# Side-chain swaps in a minibinder against a bacterial PF04255 family protein

The target is a bacterial protein of the PF04255 family.

Target sequence: MEYISRLSSSPDVLLGKPVIKNTRITVELILERLGDGMSIEEILEATPNIKREDVLACISYSSDVVAKESLLAS

Starting minibinder sequence: SSALKEIKELLEEAGFSEESIEEMASRVKRFISRVEASGSSGSGEEAERRRRIYRILKKFYKILEIVLAEE

Computed backbone of the complex, before any changes:
Amino acid sequence: MEYISRLSSSPDVLLGKPVIKNTRITVELILERLGDGMSIEEILEATPNIKREDVLACISYSSDVVAKESLLAS
Amino acid sequence: SSALKEIKELLEEAGFSEESIEEMASRVKRFISRVEASGSSGSGEEAERRRRIYRILKKFYKILEIVLAEE
Repeated sequence: MEYISRLSSSPDVLLGKPVIKNTRITVELILERLGDGMSIEEILEATPNIKREDVLACISYSSDVVAKESLLAS
Repeated sequence: SSALKEIKELLEEAGFSEESIEEMASRVKRFISRVEASGSSGSGEEAERRRRIYRILKKFYKILEIVLAEE
């Protein structure tokens, strides 16, 4: 899926934190809400101007980070 | 609860099986443990990147735990 294209990062925006494109909503915030047990509907209501696909992008980004950060000592 | 089912559906839609979720959780936990053991309090670009990754993966691990706890 091309969900990662829905995210951006820039040194001028939140010190380079990854955010949902055209918003100031960080990947970390979405992950925090999911980890707190919020439903997708609750997250979308609490976080205006994002869609379910943006939540998927945050998950996809996190998975991509895991794939790239495998430790040498395994 | 419905949040658990939604998280599980999200992960499956992103391409994960139950087996790959367990493997991913194990790798994320190992990464978190290594970062916490070594510390990461510098001020360079690499230190900032590692802190961002740590914060992201710590929150991501909590999500994976929710799914795995359902068993």

All structures and binding changes described here are computational predictions, not experimental observations.

## Trial 1: E13H+R49Y+F60H

Binder E13 and R49 form salt bridges with target R52 and E69, while F60, on helix 3, lies against target I59, S62, S63 and V66. With E13H+R49Y+F60H, predicted affinity is far lower than for the starting design, which remains the reference. The variant cannot be placed reliably, but losing both charges and a hydrophobic anchor is a plausible cause.

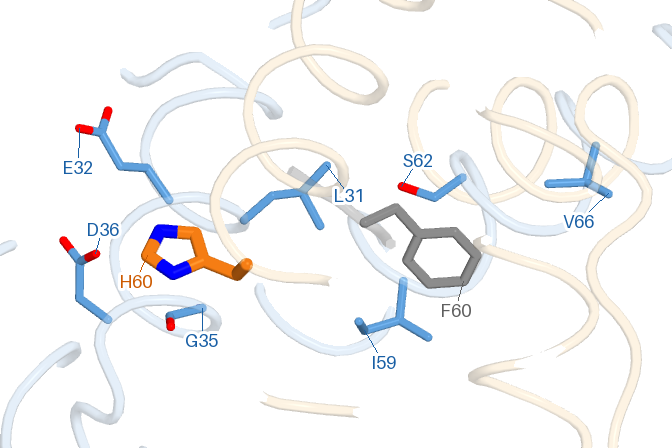
F60H, overlaid on the reference pose near target I59, S62 and V66, with the old side chain gray, the new one orange and target residues blue. In every panel, a dashed line is a polar contact in that particular model; only those that persist from model to model count as bonds in the text.

## Trial 2: L11F+F31M

Binder L11, on helix 1, only grazes target I59, and F31, on helix 2, rests on target E69 and L71. L11F+F31M gives higher predicted affinity and becomes the reference. F11 now sits against I59, M31 meets target V66, E69, L72 and A73, and binder R34 gains a hydrogen bond to the backbone of target S74. The ring may fill a gap, and flexible methionine may suit the target's tail; either could explain the gain.

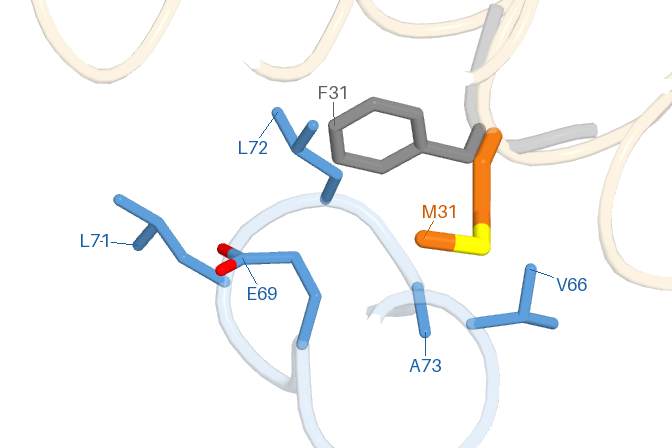
F31M with target V66, E69, L71, L72 and A73.

## Trial 3: E9Y+I63T

Binder E9 brushes target R52, and I63, on helix 3, covers target L31 and L34. Predicted affinity is lower with E9Y+I63T. Y9 finds no lasting partner, while T63 keeps L34 and hydrogen-bonds to the target backbone at L31 and G35. These bonds may not repay the loss of nonpolar surface.

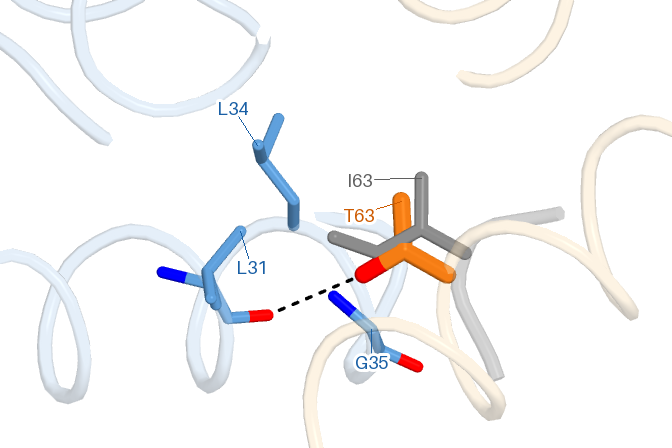
I63T beside target L31, L34 and G35.

## Trial 4: F11G+R55E

Binder F11 contacts target I59, and R55, on helix 3, pairs with target E28 close to K17. F11G+R55E makes predicted affinity much lower. G11 loses the contact, and E55 hardly reaches E28. A cavity, a glycine-weakened helix and charge repulsion could all contribute.

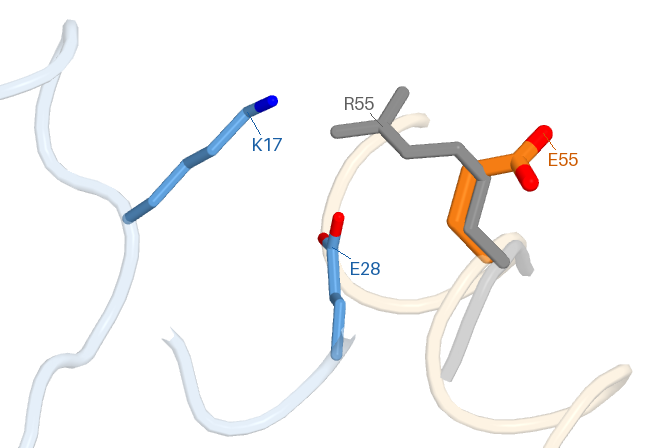
R55E with target K17 and E28.

## Trial 5: I7A+R55D+I56T

Binder I7 touches target L34, R55 bridges to target E28, and I56 lies on target E28 and Y61. For I7A+R55D+I56T, predicted affinity is lower. A7 and D55 lose steady contact, and T56 only skims the surface, suggesting that the shorter side chains leave the interface underfilled.

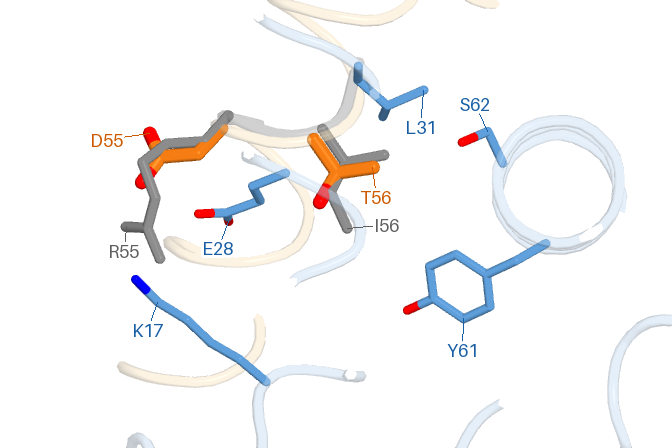
I56T+R55D near target K17, E28, L31, Y61 and S62.

## Trial 6: F11W+R27L+R34Q

Binder F11 and R27 meet target I59 and V66 respectively, and R34 hydrogen-bonds to the target backbone at A73 and S74. F11W+R27L+R34Q has far lower predicted affinity. W11 and L27 retain those partners, with L27 adding target S70, but Q34 releases the tail. That release may be costly, as may tryptophan's bulk.

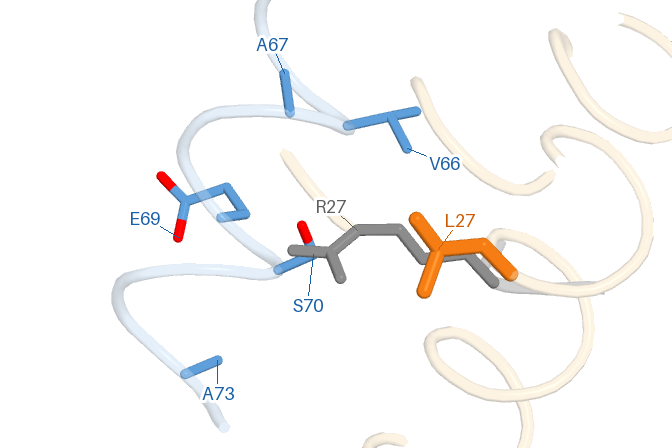
R27L with target V66, A67, E69, S70 and A73.

## Trial 7: F11D+R55Y+I63Q

Binder F11 and I63 cover target I59, L31 and L34, while R55 pairs with target E28. After F11D+R55Y+I63Q, predicted affinity is much lower. No dependable pose emerges; burying polar groups against these hydrophobic residues is probably unfavorable.

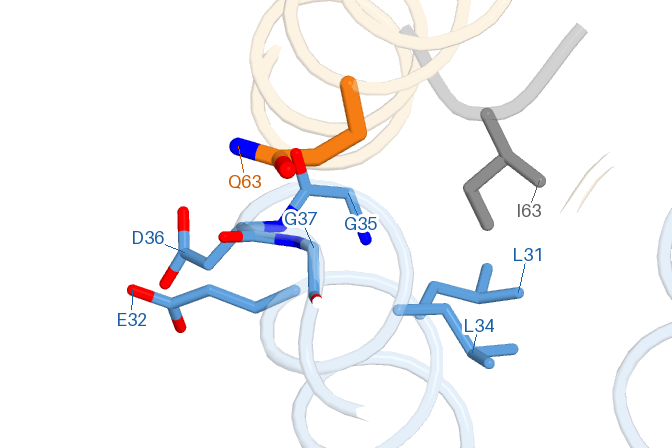
I63Q, superimposed on the reference pose, near target L31, L34 and G35.

## Trial 8: L10Q+V28M+R49Y

Binder L10 nestles among target I40, R52 and L56, V28 touches target V66, and R49 bridges to target E69. Predicted affinity is far lower for L10Q+V28M+R49Y. Q10 keeps only L56, M28 stays on V66, and Y49 has no stable partner. Reduced nonpolar packing and the missing salt bridge are both likely costs.

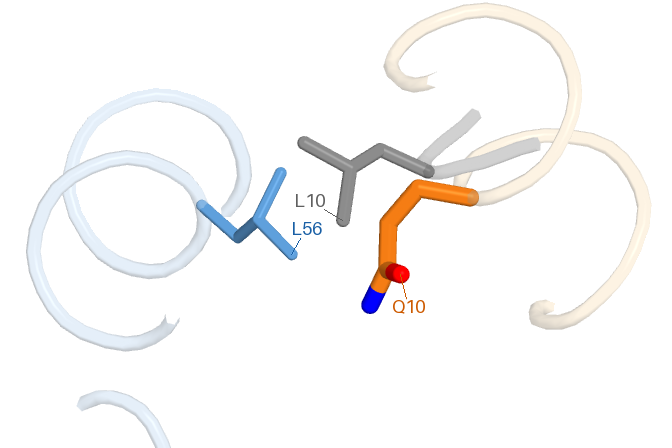
L10Q beside target L56, with the old binder laid onto the new pose.

## Trial 9: I7A+E13A+K59P

Binder I7 meets target L34, E13 pairs with target R52, and K59 stretches across target E28, L31 and E32. I7A+E13A+K59P yields lower predicted affinity. A7 disengages, A13 touches target L56 but forms no salt bridge, and P59 keeps L31 and E32. The lost helix 1 contacts may matter, and proline could strain helix 3.

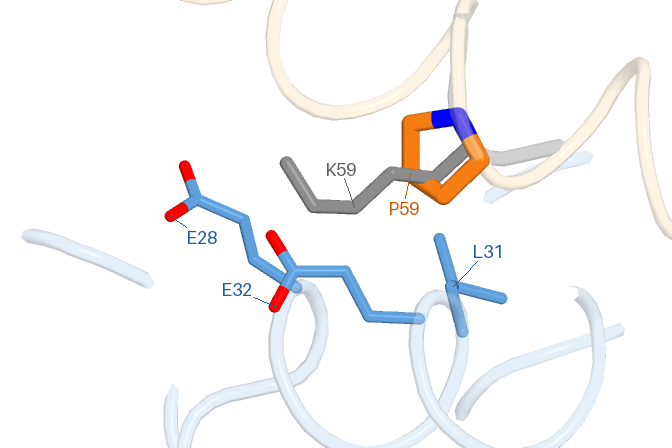
K59P against target E28, L31 and E32.

## Trial 10: F16H+F60Y

Binder F16, in a loop, touches target S63, and F60 spans target I59, S62, S63 and V66. With F16H+F60Y, predicted affinity is lower. H16 makes only glancing contact, and Y60 loses I59. More polar rings appear to suit this patch poorly.

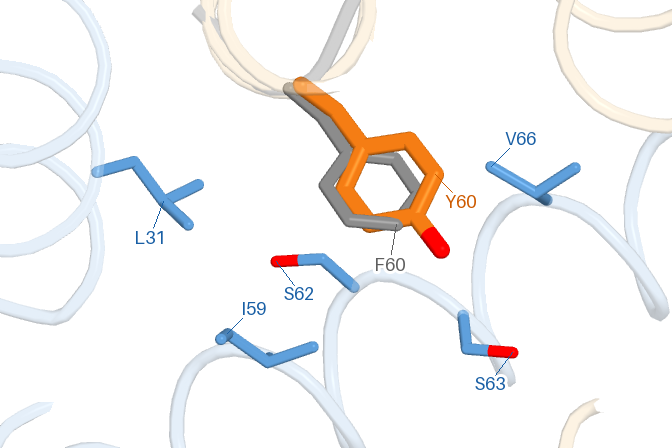
F60Y among target L31, I59, S62, S63 and V66.

## Trial 11: R34G+F60D

Binder R34 holds target A73 and S74, while F60 covers the target helix from I59 to V66. R34G+F60D leaves predicted affinity far lower. The pose is too uncertain to interpret, although putting a carboxylate in place of an enclosed ring should be costly, and glycine may loosen helix 2.

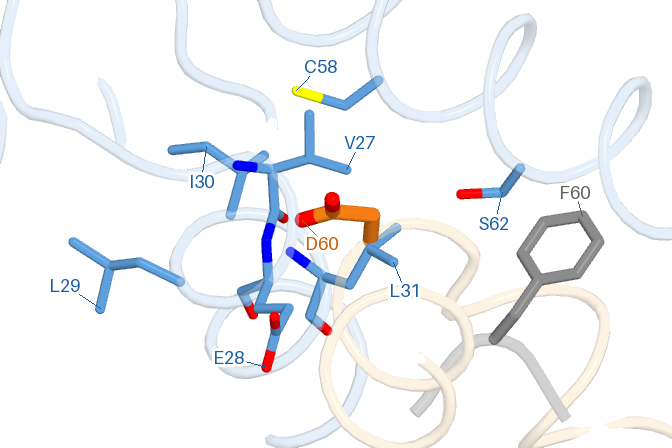
F60D, overlaid on the reference pose, near target E28, L31, C58 and S62.

## Trial 12: M24K+V28I

On binder helix 2, M24 contacts target S63 and V28 contacts target V66. Predicted affinity is much lower with M24K+V28I. K24 hydrogen-bonds to S63 and I28 remains on V66, so the contacts do not explain the drop. A partly buried charge or crowding by isoleucine might.

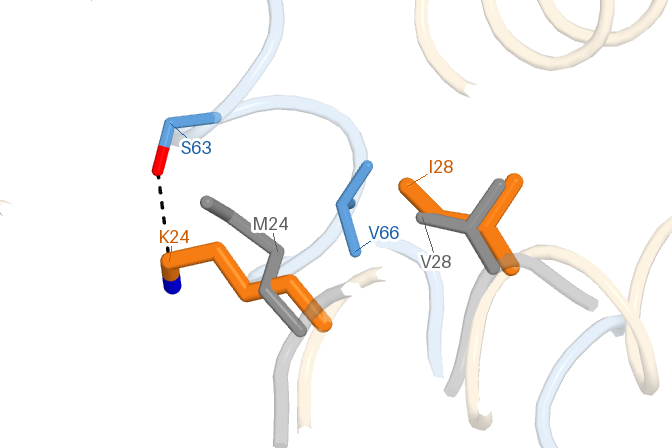
M24K+V28I with target S63 and V66.

## Trial 13: M24L+I66M

Binder M24 rests on target S63, and I66, late in helix 3, on target G35. M24L+I66M leaves predicted affinity essentially unchanged, and the reference stands. L24 shifts to target V66, while M66 stays on G35. Both sites seem to tolerate a similar hydrophobic residue.

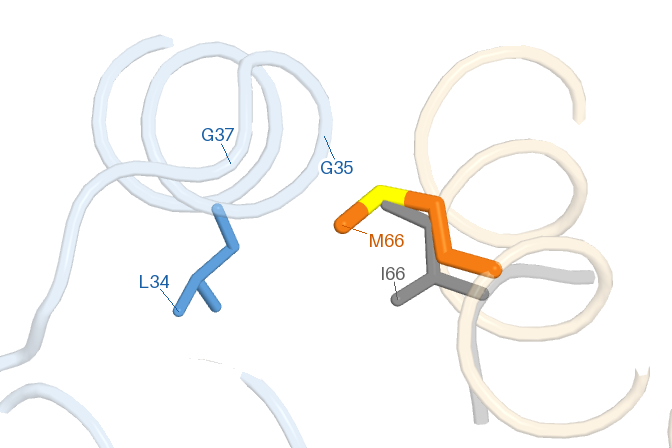
I66M near target L34, G35 and G37.

## Trial 14: F11V+M24S+I56Y

Binder F11 lies on target I59, M24 on target S63, and I56 on target E28 and Y61. The result of F11V+M24S+I56Y is lower predicted affinity. V11 scarcely reaches I59, S24 loses contact, and Y56 trades Y61 for target P18. The two smaller residues probably leave gaps that tyrosine does not offset.

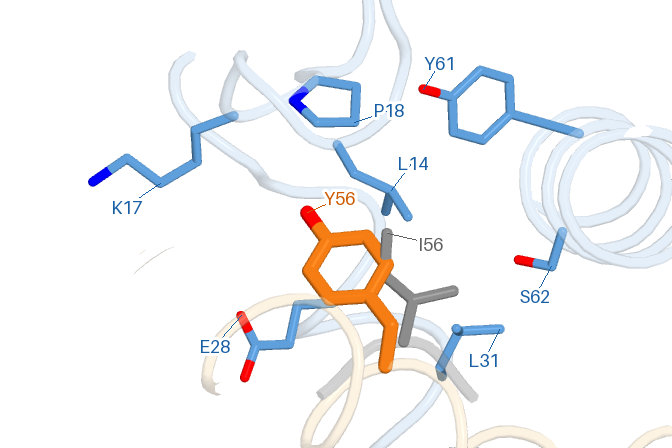
I56Y with target K17, P18, E28 and Y61.

## Trial 15: F60Y+I63K

Binder F60 sits against target I59, S62, S63 and V66, and I63, one turn along, against target L31 and L34. For F60Y+I63K, predicted affinity is far lower. There is no trustworthy pose, but adding a hydroxyl and a charge to this largely nonpolar region likely disrupts it.

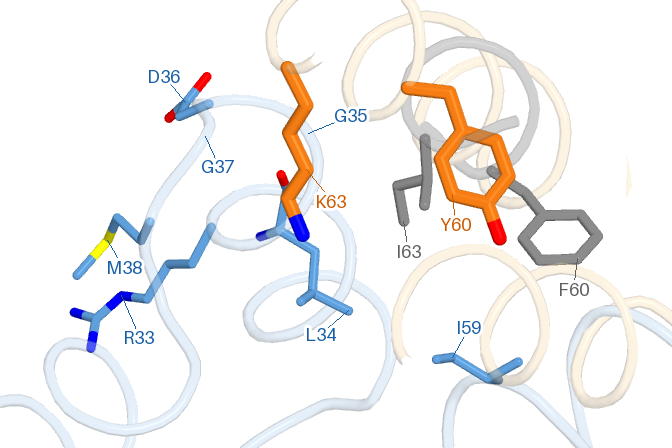
F60Y+I63K, superimposed on the reference pose, near target L34, G35, D36 and I59.

## Trial 16: R55D+K59P

Binder R55 forms a salt bridge with target E28, and K59 lies across target E28, L31 and E32. Predicted affinity is about the same with R55D+K59P, so the reference is retained. D55 sits near the like-charged E28, P59 keeps L31 and E32, and binder R27 gains hydrogen bonds to the target backbone at A67 and E69. Either the original contacts contribute little or the new bonds compensate. This suggests that the accompanying swaps mattered more in trials 5 and 9.

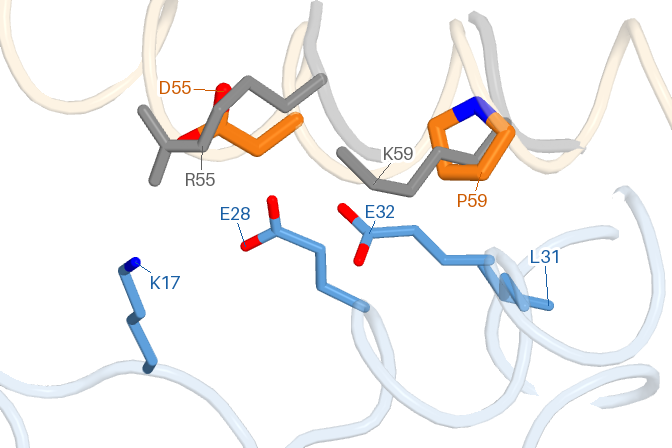
R55D+K59P with target K17, E28, L31 and E32.

## Trial 17: L10V+V35M+L57F

Binder L10 contacts target I40, R52 and L56, V35 touches target L72, and L57 grazes target V66. L10V+V35M+L57F gives lower predicted affinity. V10 exchanges R52 for target I59, and F57 engages target V65, V66 and E69, but M35 leaves L72 and binder R34 loses target S74. A looser hold on the tail may outweigh the added packing.

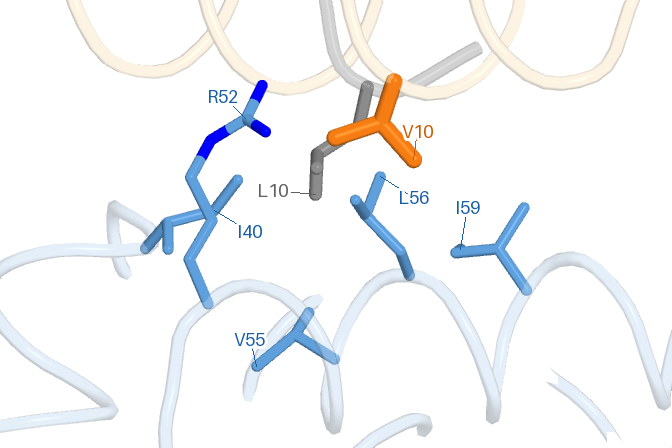
L10V among target I40, R52, V55, L56 and I59.

## Trial 18: F16I+M24L+E70S

Binder F16 and M24 both touch target S63, whereas E70, at the end of helix 3, has no persistent partner. Predicted affinity is higher with F16I+M24L+E70S, which becomes the reference. I16 keeps S63, L24 moves to target V66, S70 stays free, and binder I56 trades target E28 for S62. The aliphatic pair may fit more snugly, or removing a negative charge may help against an acidic target; the contacts do not single out one swap.

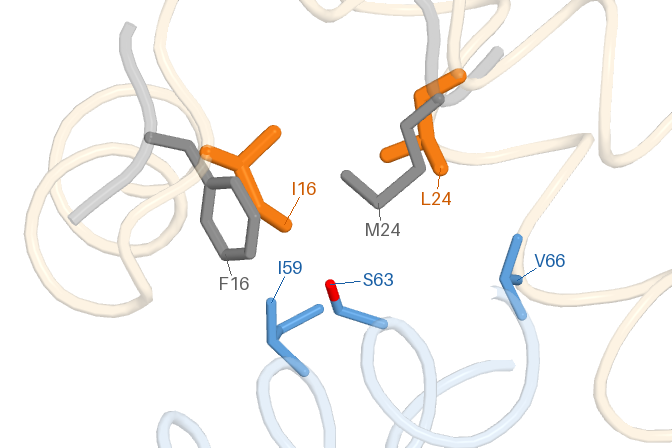
F16I+M24L with target I59, S63 and V66.

## Trial 19: I7R+R49A+L57F

Binder I7 now only brushes target L34, R49 pairs with target E69, and L57 lightly touches target V65 and V66. With I7R+R49A+L57F, predicted affinity is much lower. R7 hydrogen-bonds to the target backbone at L34 and M38, and F57 presses on V65, V66 and E69, but A49 forms no salt bridge. That loss, or crowding by the larger residues, probably outweighs the new contacts.

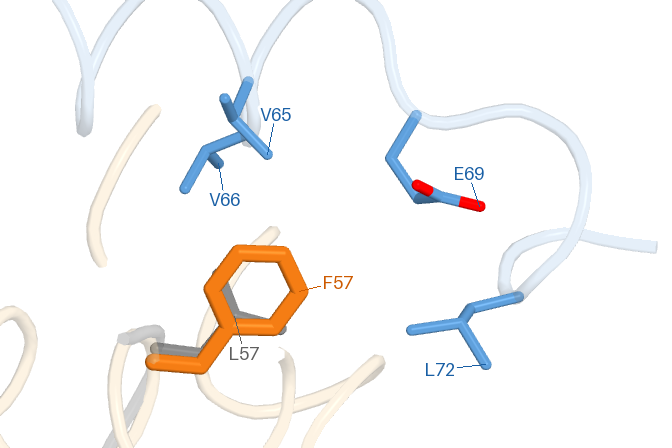
L57F beside target V65, V66, E69 and L72.

## L11F+F16I+M24L+F31M+E70S and the target's preferences

The best design overall carries the swaps of trials 2 and 18. Its modelled interface is confident, and its predicted affinity is far higher than that of the starting design.

Final sequence: SSALKEIKELFEEAGISEESIEELASRVKRMISRVEASGSSGSGEEAERRRRIYRILKKFYKILEIVLASE

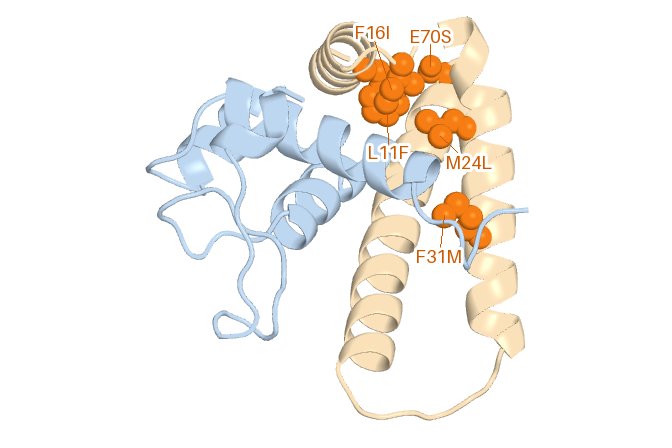
The final complex, with the target pale blue, the binder pale orange and the side chains that differ from the start as orange spheres.

Because every trial combines swaps, preferences at single positions are inferences. The predictions favor a well-fitted hydrophobic binder face: phenylalanine at 11 against target I59, phenylalanine at 60 against target S62, S63 and V66, and isoleucine at 63 against target L31 and L34. Medium-sized aliphatic residues at binder positions 10, 16, 24, 28 and 56 complete this face.

Around it, the predictions favor binder M31, R34 and V35 along the target's tail, with salt bridges from binder R49 to target E69 and, less certainly, from binder E13 to target R52. Binder positions 55, 59 and 66 appear more forgiving.

The predictions disfavor combinations that put polar or charged groups at binder positions 10, 11, 16, 24, 60 or 63, shrink position 7, shrink or enlarge F11, place a ring at 57, or remove R34 or R49. Extra hydrogen bonds or contacts do not by themselves raise predicted affinity when they come at the expense of this packing and its flanking anchors.